Q: What chemical problem does this site pose?

A: The target, a phage tail assembly chaperone (E, or 41 or 14) from Alphaproteobacteria, mixes greasy proline, valine and leucine side chains with amides, arginines and exposed backbone. A binder must cover the former while leaving the polar groups with partners. All structures and effects here are computed, with no laboratory measurement behind them.

Q: These are the sequences.

Target: MNLPYSITTQTGTRIDFSFPLHDETGSPVQVNQLVTRLLGALDGEIRTLGEVSNGDVLQALAITLAARAAMIEAPLASSVPLIEQLLGRALRAASEGQRRQPTSGHA

Starting minibinder: SLEEINLENNVNYLREMFKEGEDDEDILEILLEIVQDLQKSYGRSAKEAVEILKKEMEEKGLFENFPEATDIFNRGKRLAEEGKAEEFINRRKQ

Computed backbone of the complex, before any changes:
């Protein structure tokens, strides 16, 4: 099963994603909630900081993934193939996102 | 809102499950997890979470397009309002 995930950009454009879920996913609902909370917290912090470069945001996300993976009680090298698979699939799905412009995206 | 984004994406997942012909018990489990998520993450009562979920399912056409949706929703509503959702979910994990 894929995880449908839709976001709305600052200009009101909708982007519809379909992220493949790993076969061993325990709870799609929990994955969805974590994604939603992470994106919300990140967006809020970017607004608080003001002018944050995209490169700094991407670096912070990469470090966060690596640090969280290192907390697993297993050698990090054991997790790397899974991490690369999950990220690669997610990036491909993100590149295929379907943009929708509402007739009037102005509030 | 974070709640609206999360709910829409969860109900879209339910819609995909109905489209794929997933087993009724699997769909019920996800439906109950959504109700619990509204309660735990957004502070809704069981009754509020059920009503919020019902409205989104109606807006997405689930009751109109999938004949089993009403029965599965009514089963979930009963379990959630009787405080038995967590027991159902945990039993299926074993």
């Amino acid at each position: 099963m894929n995880l449908p995930y839709s976001i709305t950009t600052q200009t009101g454009t909708r982007i519809d994603f379909s992220f493949p879920l790993h076969d061993e996913t325990g709870s799609p609902v929990q994955v969805n909630q974590l994604v939603t909370r992470l994106l919300g917290a990140l967006d809020g912090e970017i607004r608080t900081l003001g002018e944050v470069s995209n490169g700094d945001v991407l670096q912070a996300l990469a470090i966060t993934l690596a640090a969280r993976a290192a907390m697993i009680e297993a050698p990090l090298a054991s997790s790397v193939p899974l991490i690369e698979q999950l990220l690669g699939r997610a990036l491909r799905a993100a590149s295929e996102g379907q943009r929708r412009q509402p007739t009037s995206g102005h509030a | 809102s974070l709640e609206e984004i999360n709910l829409e994406n969860n109900v879209n997942y339910l819609r995909e499950m109905f489209k794929e012909g997933e087993d009724d018990e699997d769909i019920l489990e996800i439906l109950l997890e959504i109700v619990q998520d509204l309660q735990k993450s957004y502070g809704r009562s069981a009754k509020e979470a059920v009503e919020i979920l019902k409205k989104e399912m109606e807006e997405k056409g689930l009751f109109e397009n999938f004949p089993e949706a009403t029965d599965i929703f009514n089963r979930g509503k009963r379990l959630a309002e009787e405080g038995k959702a967590e027991e159902f979910i945990n039993r299926r994990k074993q």

How do they meet?

A: The binder's first two helices face the target's N-terminal stretch and a helix running through Pro28 to Gly40. Each trial mutates the incumbent, the best design so far. Mutated residues are always the binder's, and the partners they touch are the target's.

Q: The first trial combines Met17 to Gln, Glu22 to Asp and Asp37 to Leu. What follows?

A: Met17 and Glu22 graze target Met1, while Asp37 lies against Val29 and hydrogen-bonds to Gln33. Computed binding goes down. No reliable bound arrangement emerges, so the cause is unclear.

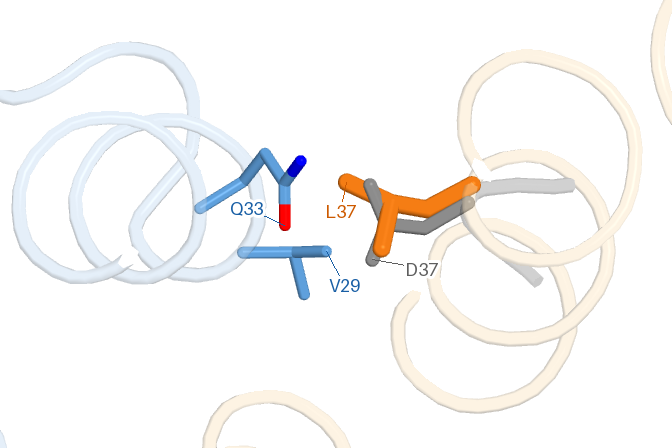
Asp37 to Leu beside target Val29 and Gln33, with the old side chain gray, the new one orange and target residues blue. The close-ups each come from a single predicted structure, whose polar contacts are dashed; the text follows the consensus of the predictions, so the two can differ.

Q: What about Asn9 to Leu with Ile30 to Phe?

A: Asn9 rests on target Tyr5 and hydrogen-bonds to the Ser6 backbone; Ile30 leans on Pro28. The predicted effect is strongly negative, and the placement uncertain. Leucine's side chain cannot make that hydrogen bond, and phenylalanine may crowd the proline.

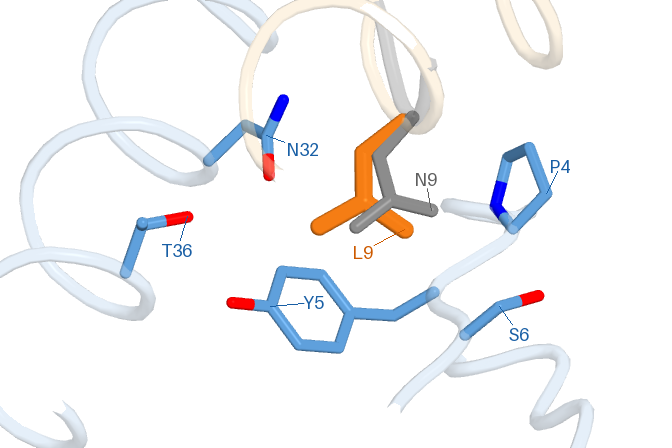
Asn9 to Leu, overlaid on the earlier design's pose, near target Tyr5 and Ser6.

Q: And Tyr13 to Ile with Asp37 to Arg?

A: Tyr13 spreads across target Met1, Asn2, Leu3, Pro4, Leu21 and Pro28, and Asp37 meets Val29 and Gln33. The pair is expected to reduce affinity sharply. No dependable structure results, but isoleucine plausibly covers less of that patch than a ring.

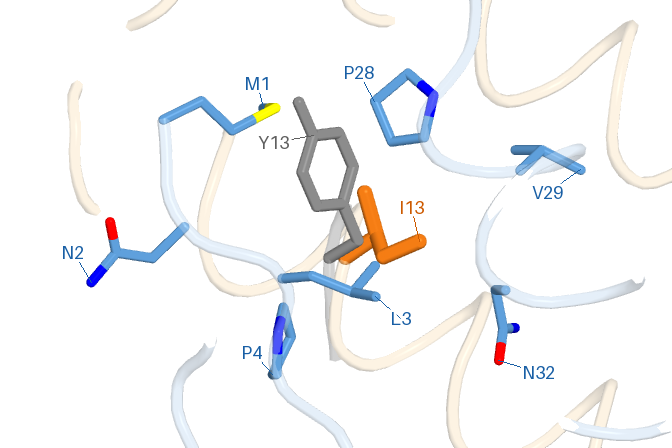
Tyr13 to Ile near target Met1, Leu3, Pro4 and Pro28.

Q: How do Glu16 to Ser and Ile30 to Leu fare?

A: Glu16 brushes target Met1 and Pro4, and Ile30 sits on Pro28. Computed binding falls a long way. The mutations look mild, and without a trustworthy complex the contacts offer no explanation.

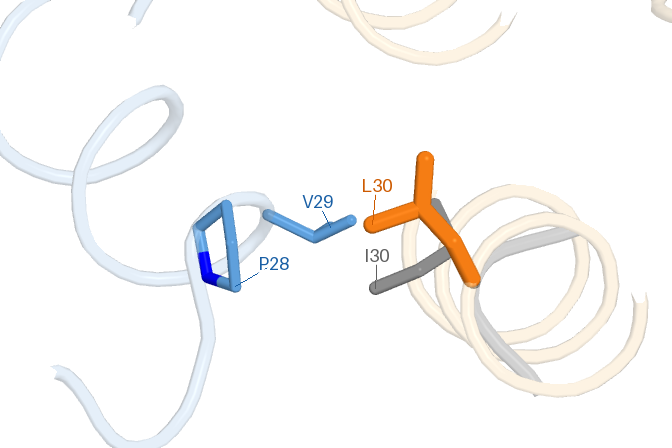
Ile30 to Leu beside target Pro28 and Val29.

Q: Suppose Ile30 goes to Thr and Asp37 to Asn?

A: These cover target Pro28 and the Val29 and Gln33 pair, respectively. The combination is predicted to be harmless, with no gain, so the incumbent stays. Thr30 only skims Val29, Asn37 keeps the aspartate's contacts, and binder Asn6 gains a hydrogen bond to Gln33. Position 37 apparently needs no charge.

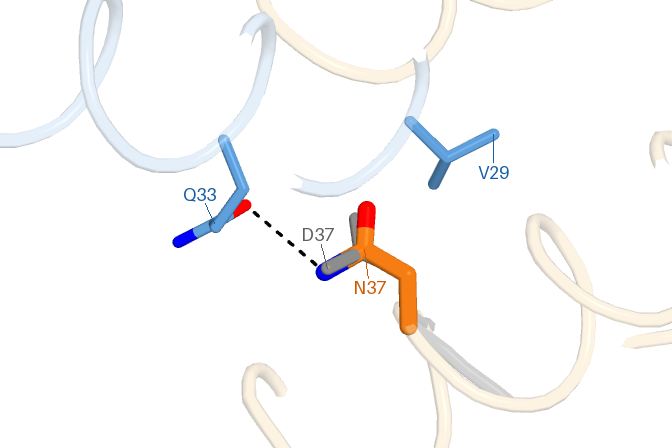
Asp37 to Asn beside target Val29 and Gln33.

Q: What if Ile30 to Thr comes with Tyr42 to Asp?

A: Ile30 touches target Pro28; Tyr42 lies along Gln33 and Arg37, hydrogen-bonding to Gln33. This is predicted to weaken binding, and the pose is doubtful. Since Thr30 is tolerated in the previous trial, suspicion falls on losing the ring at 42.

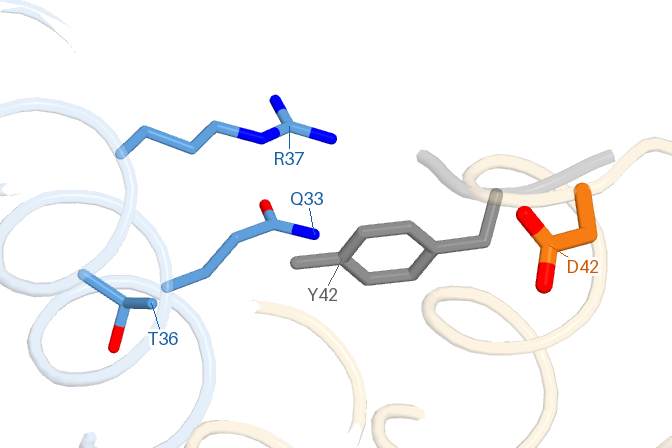
Tyr42 to Asp near target Gln33, Thr36 and Arg37.

Q: Next are Tyr13 to Phe, Glu20 to Phe and Ile30 to Leu. What happens?

A: Tyr13 covers the patch around target Pro4, Glu20 grazes Met1, and Ile30 meets Pro28. The set is predicted to be very harmful, with no settled pose. Leu30 recurs from another steep drop, making it a suspect, though it is never tested alone.

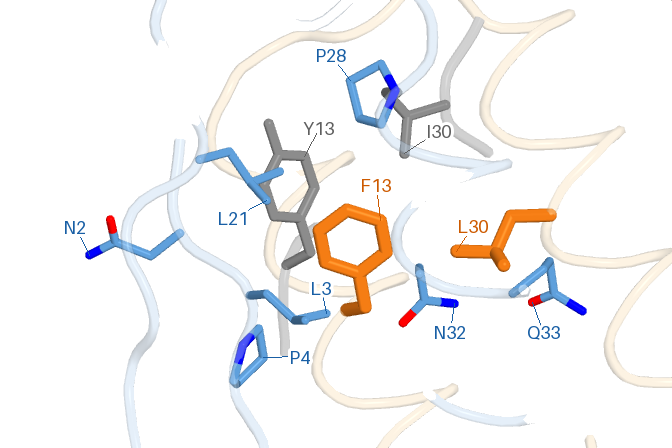
Tyr13 to Phe and Ile30 to Leu, with target Leu3, Pro4, Leu21 and Pro28.

Q: What do Ile30 to Arg and Tyr42 to His do?

A: Ile30 contacts target Pro28, and Tyr42 contacts Gln33 and Arg37. Expected affinity is greatly reduced. The geometry is uncertain, but a long, charged arginine seems ill suited to a nonpolar spot, and histidine offers a smaller ring.

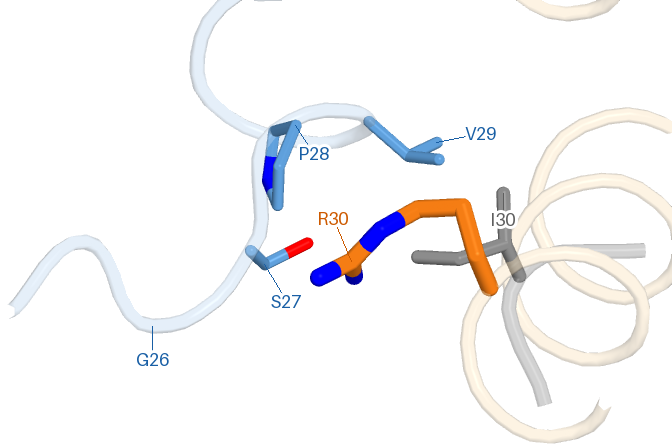
Ile30 to Arg near target Ser27, Pro28 and Val29.

Q: And Leu2 to Ala, Tyr13 to Ile and Glu33 to Lys?

A: Leu2 rests on target Thr36, Tyr13 covers the Pro4 patch, and Glu33 hydrogen-bonds to Ser27 while touching Val29. Computed binding drops steeply, leaving no credible pose. Ile13 again removes the ring, and lysine cannot accept a hydrogen bond as glutamate can; either could matter.

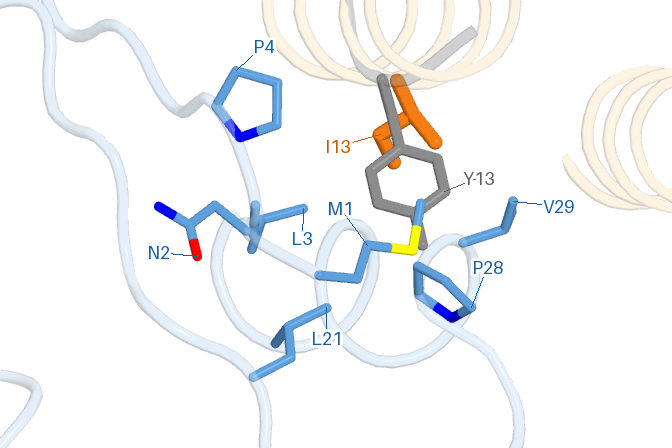
Tyr13 to Ile among target Leu3, Pro4, Leu21 and Pro28.

Q: How about Asn10 to Lys, Glu16 to Asn and Ser41 to Asn?

A: Asn10 hydrogen-bonds to target Asn32, Glu16 skims Met1 and Pro4, and Ser41 bonds to Gln33 and, through backbone, to Arg37. The predicted effect is negative. The new contacts are unresolved, though longer side chains at 10 and 41 might disturb closely spaced hydrogen bonds.

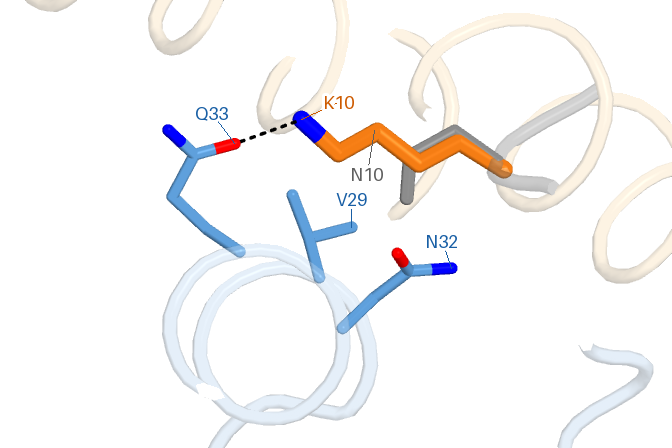
Asn10 to Lys near target Val29, Asn32 and Gln33.

Q: What comes of Leu2 to Phe, Glu33 to Ser and Tyr42 to Thr?

A: Leu2 touches target Thr36, Glu33 reaches Ser27 and Val29, and Tyr42 meets Gln33 and Arg37. The mutations are predicted to be harmful, and no firm pose appears. Serine and threonine may be too short to reach the old partners.

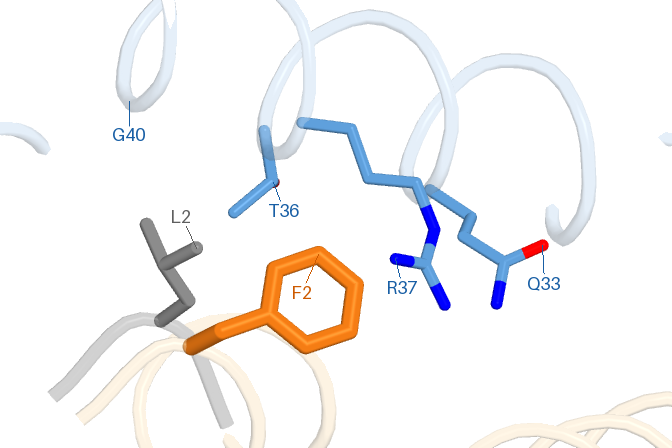
Leu2 to Phe near target Thr36, Arg37 and Gly40.

Q: And Glu16 to Lys with Tyr42 to His?

A: Glu16 lightly touches target Met1 and Pro4; Tyr42 lines Gln33 and Arg37. This is predicted to weaken binding greatly, again without a reliable structure. His42 now features in two large losses, though the charge reversal at 16 could contribute.

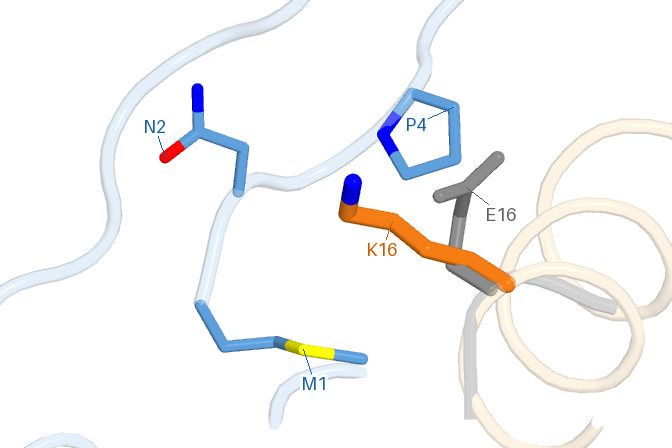
Glu16 to Lys near target Met1, Asn2 and Pro4.

Q: What of Ile34 to Thr, Asp37 to Val and Glu56 to Ala?

A: Ile34 brushes target Val29, Asp37 engages Val29 and Gln33, and Glu56 has no lasting partner. Computed binding holds about level, so the incumbent remains. Thr34 still brushes Val29, Ala56 stays uninvolved, and Val37 keeps the packing without the hydrogen bond, which therefore seems dispensable. Binder Asn10 now touches Val29, and Asn6 shifts a hydrogen bond from Asn32 to Gln33.

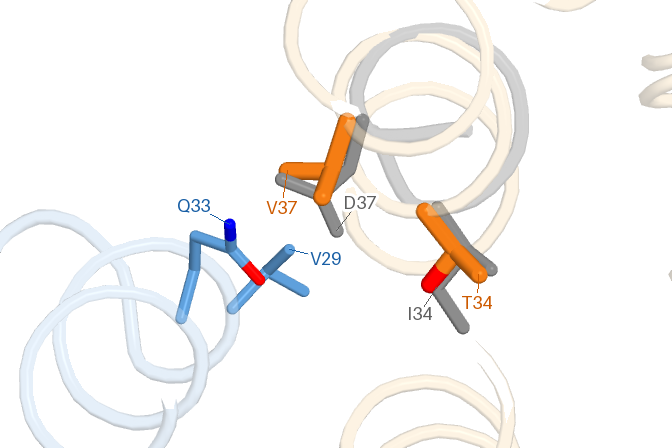
Asp37 to Val and Ile34 to Thr beside target Val29 and Gln33.

Q: How do Asp37 to Thr and Tyr42 to Trp compare?

A: Both old residues hydrogen-bond to target Gln33, with Asp37 also against Val29 and Tyr42 against Arg37. The predicted effect is neutral, and neither is kept. Thr37 merely rests on Gln33, while Trp42 reproduces tyrosine's contacts, suggesting that a large ring with a hydrogen-bond donor suits this spot.

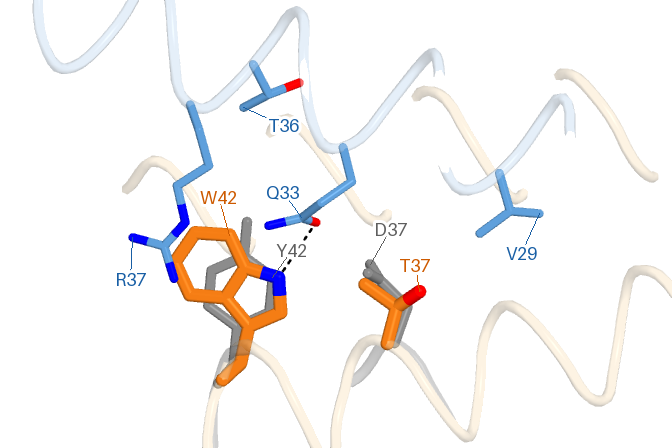
Tyr42 to Trp and Asp37 to Thr with target Val29, Gln33 and Arg37.

Q: What happens with Leu2 to Ile, Ile5 to Tyr and Glu16 to Gly?

A: Leu2 sits on target Thr36, Ile5 grazes Tyr5, Ser6 and Thr36, and Glu16 grazes Met1 and Pro4. Computed binding goes down. Yet the binder's new Tyr5 packs against Tyr5, Ser6, Ile7 and Thr36 and bonds to the Ser6 and Ile7 backbone. Meanwhile Ile2 loosens, Gly16 loses touch, and Asp37 gives up its bond to Gln33. Glycine may also destabilize the helix, offsetting the added contacts.

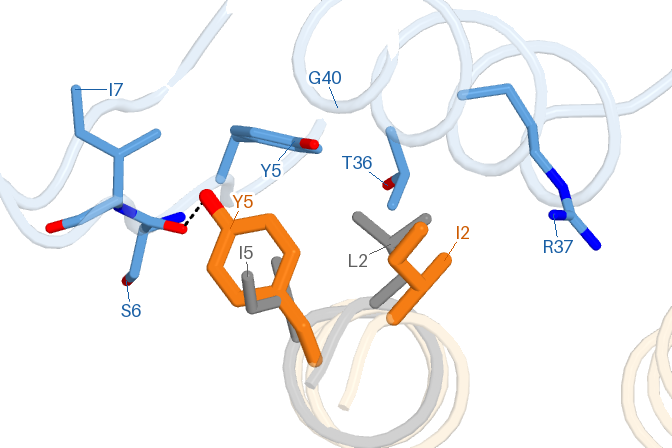
Ile5 to Tyr and Leu2 to Ile with target Tyr5, Ser6, Ile7 and Thr36.

Q: And Asn6 to Ser with Glu16 to Gln?

A: Asn6 hydrogen-bonds to target Asn32 through side chain and backbone and lies against Gln33 and Thr36; Glu16 skims Met1 and Pro4. The pair is expected to enhance affinity and becomes the incumbent. Binder Ser6 keeps the Asn32 bonds and adds one to Gln33, while Asp37 loses its own. Gln16 settles on Met1 and bonds to the Asn2 backbone, perhaps because its amide can donate a hydrogen bond at the right distance. Neither mutation's share is isolated.

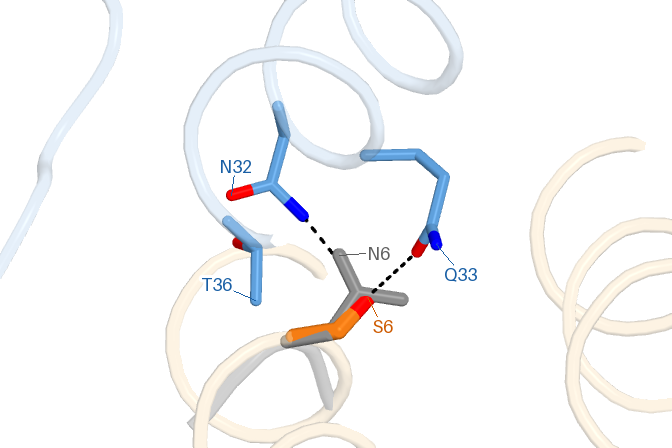
Asn6 to Ser beside target Asn32, Gln33 and Thr36.

Q: On that background, what do Tyr13 to Phe and Asp37 to Val do?

A: Tyr13 covers target Met1, Leu3, Pro4, Leu21 and Pro28, and Asp37 rests on Val29 and Gln33. Computed binding goes up, and both are carried forward. Phe13 keeps the same partners, Val37 touches Gln33, and binder Ile30 and Ile34 close onto Val29, although Ser6 loses its side-chain bond to Asn32. Shedding a hydroxyl and an unpaired charge may make burial easier. Both mutations appear earlier without a gain, so their company evidently matters.

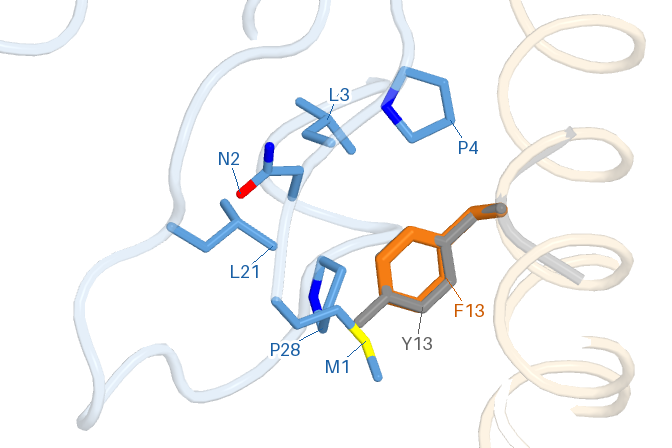
Tyr13 to Phe among target Met1, Leu3, Pro4, Leu21 and Pro28.

Q: What about Leu2 to Asp, Asn12 to Ala and Phe73 to Tyr?

A: Leu2 touches target Thr36, Asn12 touches Pro4, and Phe73 makes no consistent contact. The set is predicted to be helpful, giving a new incumbent. Asp2 forms a salt bridge with Arg37, Ala12 still meets Pro4, and Tyr73 remains uninvolved. The charge pair is a plausible reason, as is alanine's preference for helices, but they cannot be separated.

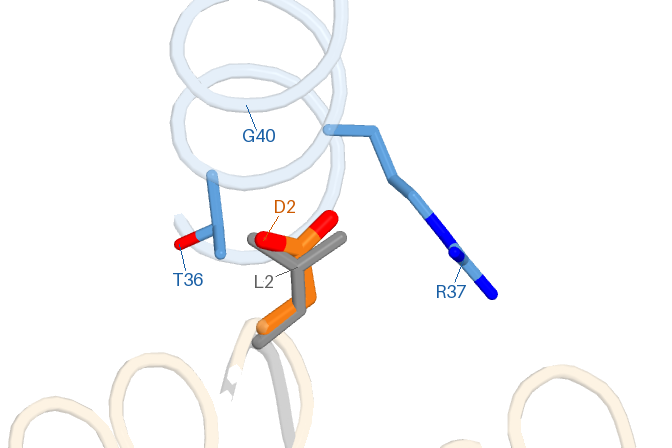
Leu2 to Asp near target Thr36, Arg37 and Gly40.

Q: Which design is best overall?

A: That last one, carrying Asp2, Ser6, Ala12, Phe13, Gln16, Val37 and Tyr73. It is predicted to bind far more strongly than the start, with a confidently modelled interface.

Final sequence: SDEEISLENNVAFLRQMFKEGEDDEDILEILLEIVQVLQKSYGRSAKEAVEILKKEMEEKGLFENFPEATDIYNRGKRLAEEGKAEEFINRRKQ

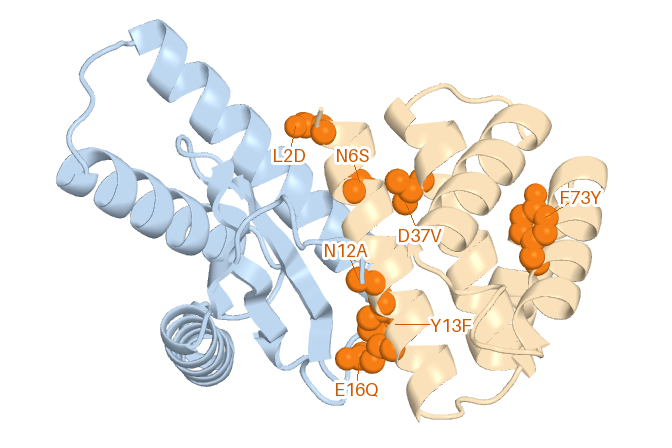
The final complex, target pale blue and binder pale orange, with side chains that differ from the start as orange spheres.

Q: So what does this target want from a binder?

A: The predictions favor a nonpolar core: an aromatic ring at binder position 13 over target Leu3, Pro4, Leu21 and Pro28, isoleucines at 30 and 34 against Val29, and a compact, uncharged residue at 37. Tyrosine or tryptophan suits 42, along Gln33 and Arg37.

Around that core they favor well-matched polar groups. Binder Ser6 and Asn10 serve target Asn32 and Gln33, Asn9 and Gln16 bond to the target's backbone, and Glu33 bonds to Ser27. Acids at 2 and 8 pair with Arg37 and Arg14.

They disfavor designs with isoleucine at 13, with leucine, phenylalanine or arginine at 30, or with smaller residues at 42. Because every trial combines mutations, these are patterns rather than verdicts on single residues.